Q: The target is the RNA polymerase sigma factor SigS from Butyricicoccus.

Target sequence: MIDKMANGTEQMNWNIGKNDENDVLRAAQQGDSEALECLLRDYGRMVRAQAHMFTLRGADVEDMIQEGLLALFFAIESFSPQKGVPFPAYARLCVERRLRSFMRSNAARKHEPLSQAVSLDKPPFEDLKSYPSVSCISDPEAFIIGREEHKETLERLFDLLSHFEAQVLQLYLYGLSYDEIACKIGKSRKSVANAMQRVHQKAERL

Starting binder: SLRRILDYLEEKAGDDERLKRILERIKEAIERGDNIPELFKLIKQFIRPLRRKSGSSSERLTIEGVIIFYQIRRVLKERQ

Predicted complex (target, then binder):
């Protein structure tokens, strides 16, 4: 909830290695709600980063974050260390697939948000172990840049942006909230919101 | 416990008639126990107005909603 979560530094200082994460995952799978909450909070930036990408295409950010957190929950439940994919990579794939499916359903219905939950008793991610981009997932910057369809569109968009708008959009796509961006850049939240509004307007002309 | 979860939801509903009606539907879904997707949908509907009133911690409220759903689903699975 708080910036203790002081994102980058806690990973380095906490000695919460993969062994600790696997213990947290196992506890969550066995019903420990505190373990589940820990995982949902720890991966919140990843979910926001993916959700924010889709808002450039008109999705409601809160709906996308909600669906992304649901997908993360299912990833936590279905994860198996024996499959050879690290959980961060697995979770990212699960969230991406769910958000893409959700956005596609919304496009087909023209502004009708898909509020139906995925069936919780079905294994919705059974084909993920064969996902070919696992190696790209270990590098978050490469993941954002390496999406071929989005890469070309993003490059065209960035060419239209002012320096300030580009700076704001980069942080937004990294998953920062408007308040976090404002704090990092040293501007008001209103200035950041206005910049994002102009980004959305320019994105619509593409 | 289920009682503690329901007491928490009643506290969050307060005097809001819309939230009270949604909470009644949540209680009915728990009683039936056979439509987990409907339960999740109802919890999302319960949290959405709280997110809009709060304004400041919508992600936190969404996480709480997922936790509540998980806890209720665990109780329902233990009944089988």
């Amino acid at each position: 909830m708080i910036d203790k979560m002081a994102n980058g530094t806690e990973q380095m200082n906490w000695n919460i290695g993969k062994n600790d994460e696997n213990d947290v995952l196992r506890a969550a799978q066995q019903g420990d709600s505190e373990a589940l909450e820990c995982l949902l909070r720890d991966y919140g930036r990843m979910v926001r980063a993916q959700a924010h990408m889709f808002t450039l295409r008109g999705a409601d950010v809160e709906d996308m974050i909600q669906e992304g957190l649901l997908a993360l929950f299912f990833a936590i439940e279905s994860f198996s260390p024996q499959k050879g994919v690290p959980f961060p990579a697995y979770a990212r794939l699960c969230v991406e697939r769910r958000l893409r499916s959700f956005m596609r359903s919304n496009a087909a219905r023209k502004h009708e948000p898909l509020s139906q939950a995925v069936s919780l008793d079905k294994p919705p991610f059974e084909d993920l172990k064969s996902y070919p981009s696992v190696s790209c997932i270990s590098d978050p910057e490469a993941f954002i840049i390496g999406r071929e369809e989005h890469k070309e569109t993003l490059e065209r968009l960035f060419d239209l942006l002012s320096h300030f708008e580009a700076q704001v959009l980069q942080l937004y796509l990294y998953g920062l909230s408007y308040d976090e961006i404002a704090c990092k850049i040293g501007k008001s939240r209103k200035s950041v919101a206005n910049a994002m509004q102009r980004v959305h307007q320019k994105a619509e002309r593409l | 416990s289920l009682r503690r979860i329901l007491d928490y939801l009643e506290e969050k509903a307060g005097d809001d008639e819309r939230l009270k009606r949604i909470l009644e539907r949540i209680k009915e879904a728990i009683e039936r126990g056979d439509n987990i997707p409907e339960l999740f949908k109802l919890i999302k509907q319960f949290i959405r107005p709280l997110r809009r009133k709060s304004g400041s911690s919508s992600e936190r409220l969404t996480i709480e909603g997922v936790i509540i759903f998980y806890q209720i689903r665990r109780v329902l699975k233990e009944r089988q």

A: Nothing here has been measured: every structure and every effect on binding is a model's prediction.

Q: What does swapping the binder's glutamate 59 to aspartate do?

A: It is predicted to weaken binding. Glu59, on helix 4, lies against the target's Arg48 and forms a salt bridge with it. Aspartate keeps the charge but is one carbon shorter, so reach may matter, though this design has no reliable pose to confirm that. Glu59 stays.

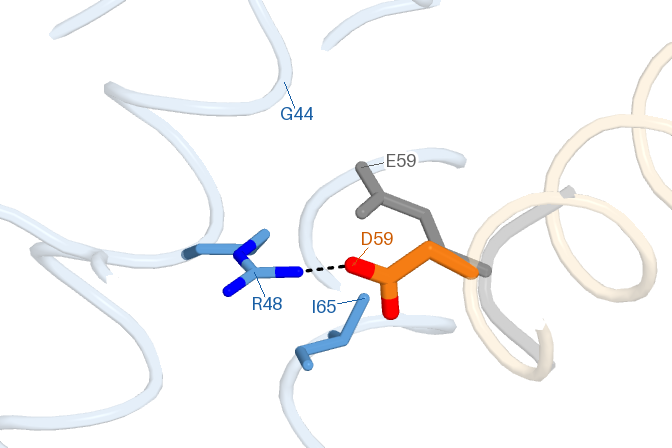
Glutamate 59 to aspartate near the target's Gly44, Arg48 and Ile65, with the old side chain gray, the new one orange and target residues blue. Only one of the repeated predictions is pictured each time, with dashes for its possible hydrogen bonds; the discussion ignores those that don't recur across predictions.

Q: And arginine 73 to lysine, on the same helix?

A: Predicted affinity is about the same. Arg73 rests on the target's Phe73 and pairs with its Glu77. Lysine gives up the ring contact but forms salt bridges with both Glu77 and Asp121, apparently an even trade. The parent sequence, meaning the best so far, keeps arginine.

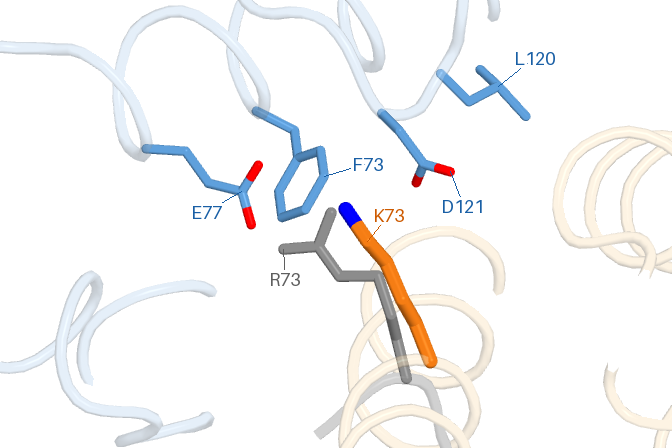
Arginine 73 to lysine, with the target's Phe73, Glu77, Leu120 and Asp121.

Q: How about arginine 74 to tyrosine?

A: The modelled interaction holds steady. Either side chain lies against the target's Gly31, in a loop. Elsewhere, the binder's Arg51 loses its salt bridge to the target's Glu62, and Arg73 leaves the target's Phe73. The ring offers no evident advantage and is not kept.

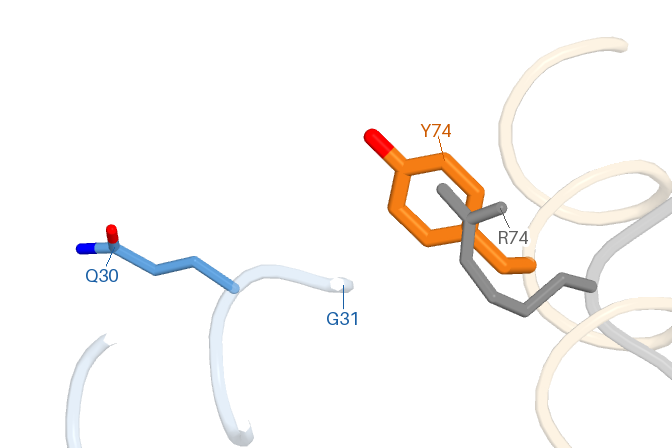
Arginine 74 to tyrosine beside the target's Gln30 and Gly31.

Q: What happens with phenylalanine 69 to leucine?

A: Predicted binding hardly changes. Phe69, on helix 4, packs against the target's Phe73, whereas leucine only grazes its Leu70. The same Arg51 and Arg73 contacts drop away as with the tyrosine swap. The ring seems dispensable, but without a gain the parent sequence stands.

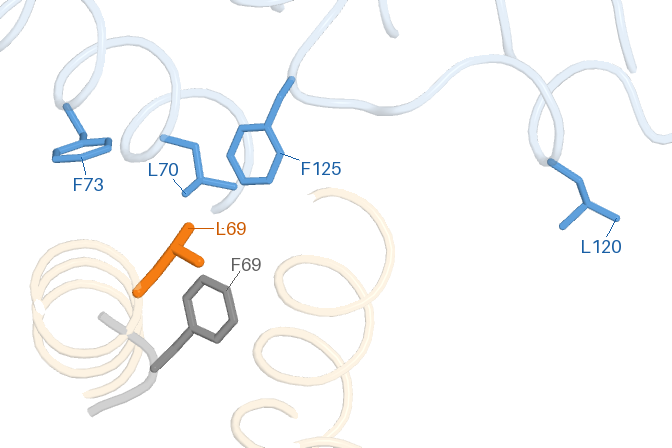
Phenylalanine 69 to leucine among the target's Leu70, Phe73, Leu120 and Phe125.

Q: What about arginine 73 to asparagine?

A: Predicted affinity falls. Short, neutral asparagine cannot reproduce arginine's salt bridge to the target's Glu77, and the model finds no dependable pose. Since lysine is tolerated, the position probably needs a long, positive side chain. Arg73 remains.

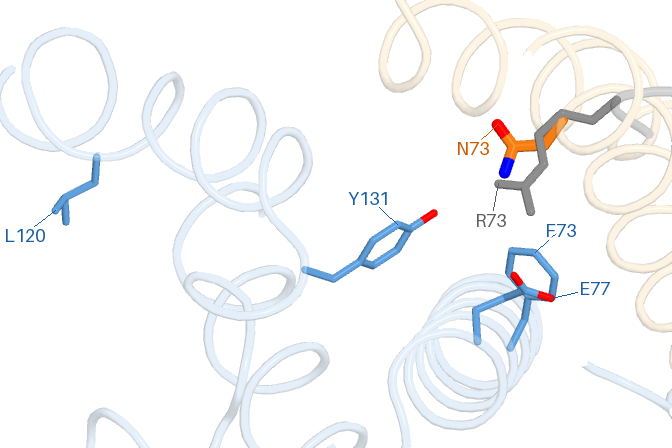
Arginine 73 to asparagine, with the target's Phe73, Glu77, Leu120 and Tyr131.

Q: On helix 3, what comes of lysine 44 to methionine?

A: The modelled interaction gets much stronger. Lys44 packs against the target's Gln66 and forms a salt bridge with its Glu67, while methionine just brushes Gln66 and Leu70. The binder's Arg51 and Arg73 also lose some packing, so the contacts do not explain the gain. Possibly an uncharged chain is easier to shield from water beside Leu70. This design becomes the parent sequence.

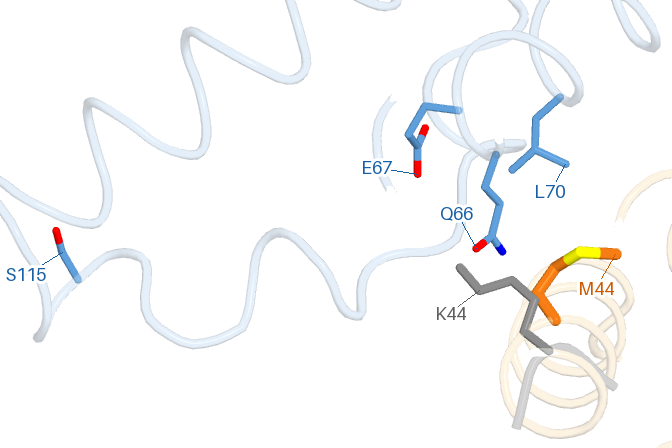
Lysine 44 to methionine near the target's Gln66, Glu67, Leu70 and Ser115.

Q: How does isoleucine 67 to phenylalanine fare?

A: It is predicted to destabilize the complex severely. Ile67, on helix 4, sits against the target's Leu36 and Glu37. Phenylalanine meets Ser33 and Leu36 instead, and the binder shifts. Some new contacts form, but its Thr62 comes away from the target's Gln66 and its Val66 from the target's Phe73. The ring is probably too bulky for helix 4 to seat as before, and Ile67 stays.

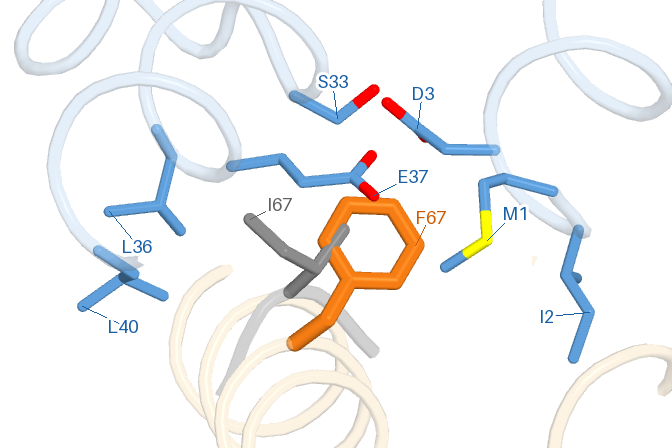
Isoleucine 67 to phenylalanine, with the target's Met1, Ile2, Asp3, Ser33, Leu36, Glu37 and Leu40.

Q: And proline 37 to alanine?

A: Predicted affinity is lower. Neither residue makes a lasting target contact from this spot on helix 3, yet the pose moves and the binder's Ile67 loses the target's Leu36. Proline restricts the backbone, so it may help position the helix indirectly. It is retained.

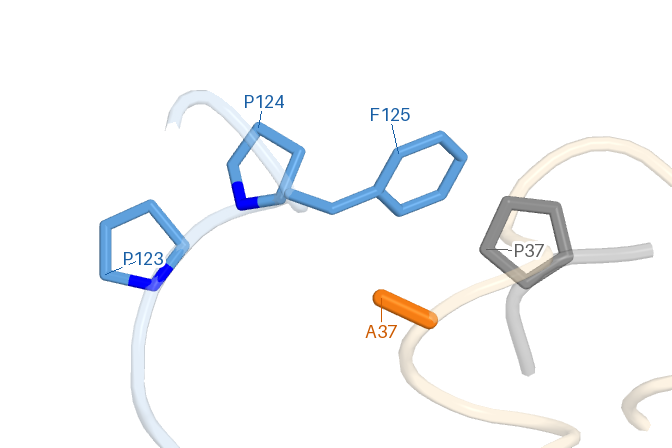
Proline 37 to alanine, with the target's Pro123, Pro124 and Phe125.

Q: What is the effect of glutamine 71 to glutamate?

A: That swap is predicted to strengthen binding. In the current parent sequence, Gln71 on helix 4 scarcely reaches the target's Ser33. Glutamate hydrogen-bonds to it, plausibly because a carboxylate is a better acceptor than an amide. The binder's Arg51 and Ser58 also gain contacts with the target's Glu62. Glu71 is carried forward with Met44.

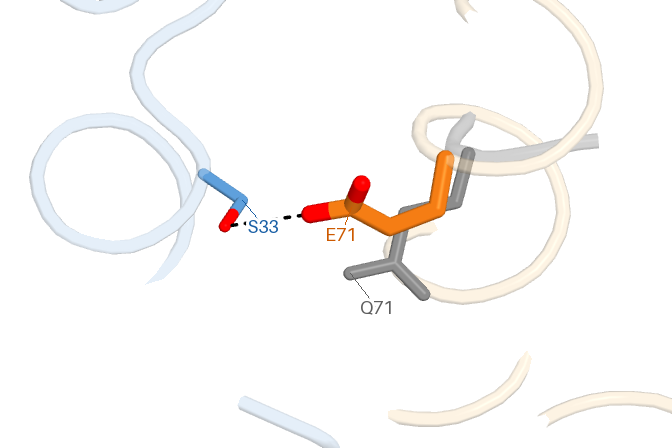
Glutamine 71 to glutamate beside the target's Ser33.

Q: What does isoleucine 63 to alanine do?

A: Predicted affinity falls sharply. Ile63, on helix 4, packs against the target's Leu40, while alanine makes no steady contact. The binder repositions: its Ile36 and Phe40 find new partners, but Phe40 leaves the target's Phe74 and Arg51 loses contacts with the target's Glu62 and Asp63. Ile63 looks like a hydrophobic anchor, and it stays.

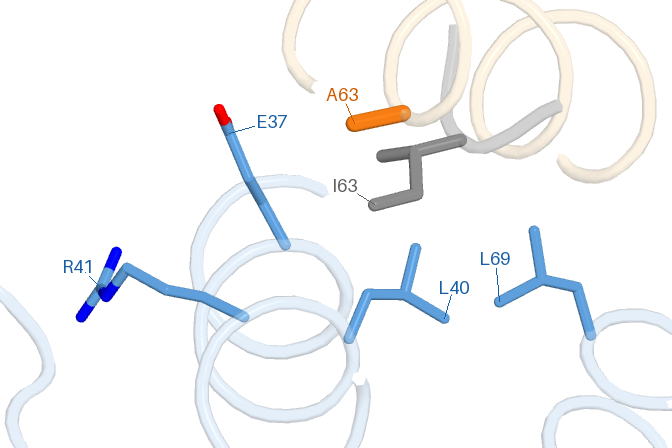
Isoleucine 63 to alanine, with the target's Glu37, Leu40, Arg41 and Leu69.

Q: How about serine 58 to arginine?

A: The modelled interaction gets weaker. Ser58, on helix 4, sits against the target's Glu62, with hydrogen bonds involving both backbones. Arginine trades those bonds for salt bridges to the target's Glu62 and Asp63 and a hydrogen bond to its Gln66. However, the binder's Arg51 switches its salt bridge from Asp63 to Glu62, and Phe40 loses the target's Phe74. The two arginines may be competing for one acidic patch. The swap is dropped.

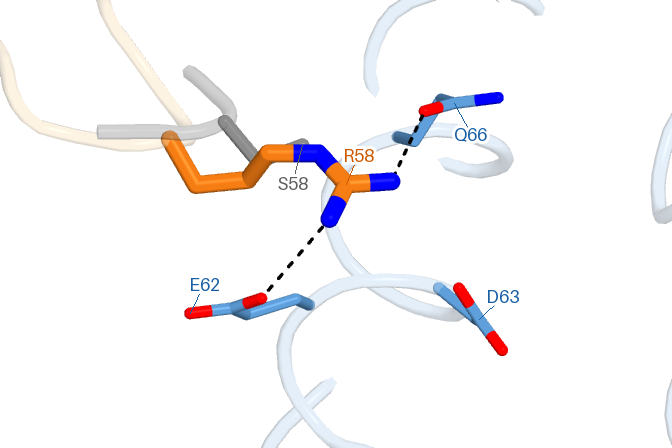
Serine 58 to arginine near the target's Glu62, Asp63 and Gln66.

Q: What about arginine 74 to asparagine?

A: It is predicted to stabilize the complex. Both residues hydrogen-bond to the backbone of the target's Gly31, so the contacts give no clear reason. Asparagine may make that bond with less flexibility to lose. Removing the charge alone seems insufficient, since tyrosine brings no gain in the starting binder. Asn74 joins the parent sequence.

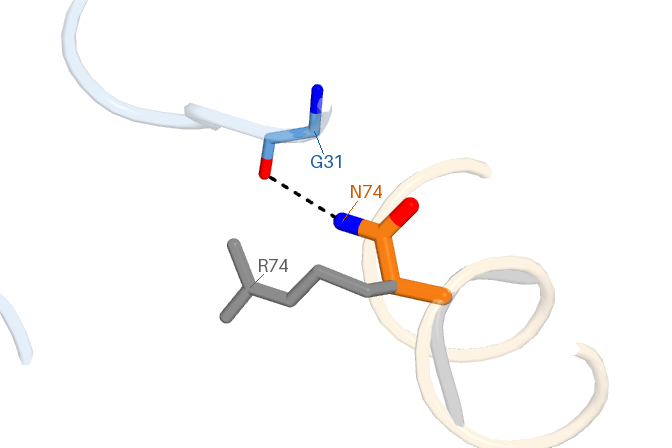
Arginine 74 to asparagine beside the target's Gly31, with the old binder overlaid on the new pose.

Q: What happens with phenylalanine 40 to leucine together with serine 58 to threonine?

A: Predicted affinity rises. On helix 3, Phe40 touches the target's Leu70, Phe73, Phe74 and Pro124, while leucine keeps only Phe74. Threonine still packs against the target's Glu62, without serine's hydrogen bonds. Meanwhile, the binder's Arg51 gains a hydrogen bond to the target's Gln66, and Tyr70 settles against the target's Asp32. The helices may seat better, but neither swap can be credited alone. Both are kept.

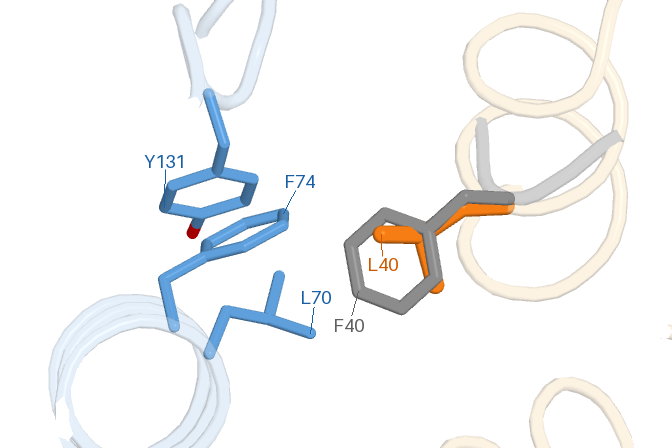
Phenylalanine 40 to leucine near the target's Leu70, Phe74 and Tyr131, with the old binder overlaid on the new pose.

Q: And arginine 51 to serine along with phenylalanine 69 to valine?

A: Predicted affinity stays roughly level. Arg51, on helix 3, forms salt bridges with the target's Glu62 and Asp63 and hydrogen-bonds to its Gln66, while Phe69 touches the target's Phe73. Neither replacement holds a target contact. These interactions may contribute little overall, though the two effects cannot be separated. The parent sequence is unchanged.

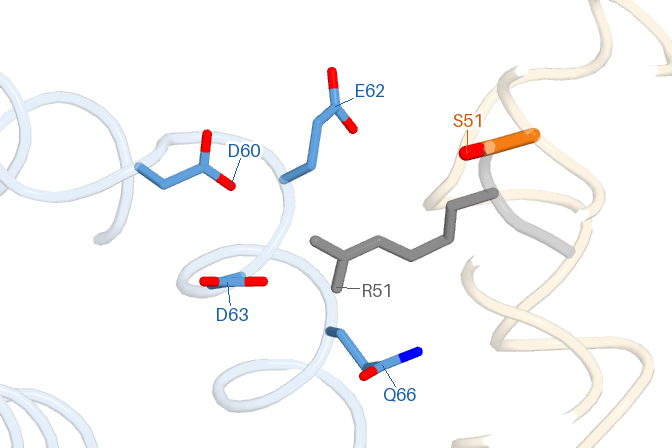
Arginine 51 to serine, with the target's Asp60, Glu62, Asp63 and Gln66.

Q: What does serine 1 to histidine change?

A: The modelled interaction is essentially unaffected. This is the binder's first residue, in a loop, and neither side chain stays in touch with the target. Ser1 remains.

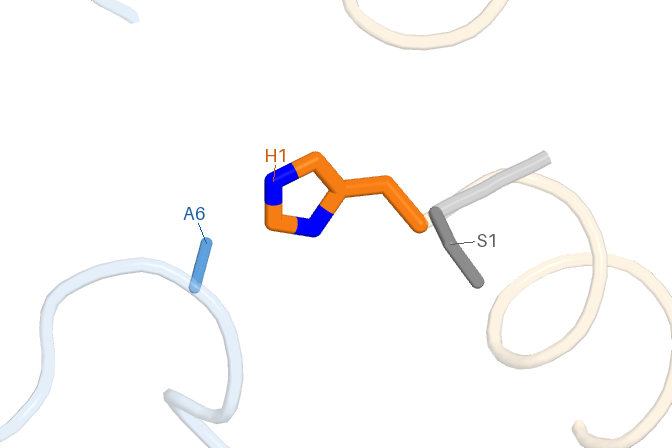
Serine 1 to histidine, with the target's Ala6.

Q: How does arginine 4 to glutamate fare?

A: It is predicted neither to strengthen nor to weaken binding appreciably. Arg4, on helix 1, forms a salt bridge with the target's Asp3, and glutamate has no steady partner. That pairing at the target's tip probably adds little. The swap is not adopted.

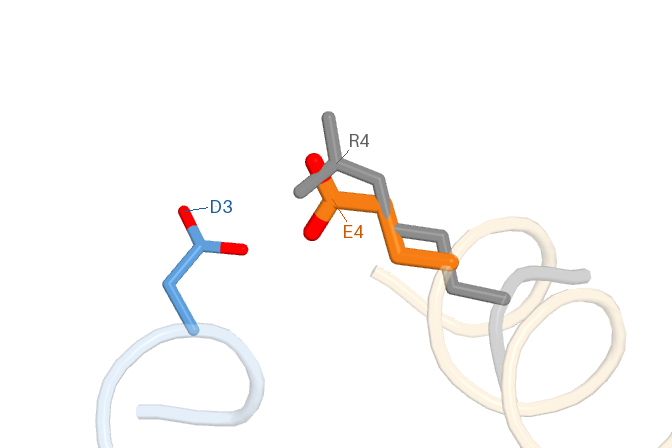
Arginine 4 to glutamate near the target's Asp3.

Q: Which design is best overall?

A: The one carrying Leu40, Met44, Thr58, Glu71 and Asn74. Its predicted affinity is far higher than the starting binder's, and its interface is modelled with confidence.

Final binder: SLRRILDYLEEKAGDDERLKRILERIKEAIERGDNIPELLKLIMQFIRPLRRKSGSSTERLTIEGVIIFYEIRNVLKERQ

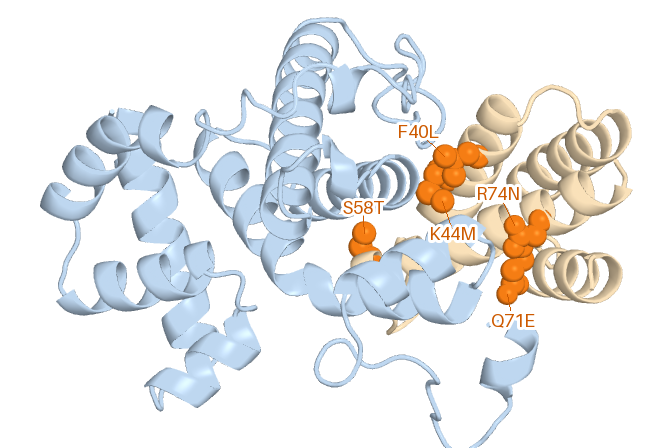
The final complex, with the target pale blue, the binder pale orange and side chains that differ from the start as orange spheres.

Q: What does this target want from a binder?

A: The predictions favor a closely fitted helix 4 over the target's Leu36, Leu40, Leu69 and Phe73. Isoleucine suits binder positions 63 and 67, and shrinking the first or enlarging the second is costly. The binder's Thr62, Val66 and Tyr70 extend this surface, with Tyr70 also bonding to the target's backbone at Ala28, Gly31 and Asp32, though none of the three is tested by a swap.

Around that core, the predictions favor Glu59 facing the target's Arg48, arginine or lysine at 73 facing its Glu77, Glu71 at its Ser33 and Asn74 at its Gly31. On helix 3 they favor methionine over lysine at 44 and keeping Pro37, while Leu40 and helix 4's Thr58 are supported only as a pair. Binder positions 1, 4, 51 and 69 appear tolerant. The predictions argue against shortening the side chains at 59 or 73 to aspartate and asparagine respectively, and against arginine at 58, where added salt bridges come with weaker modelled binding.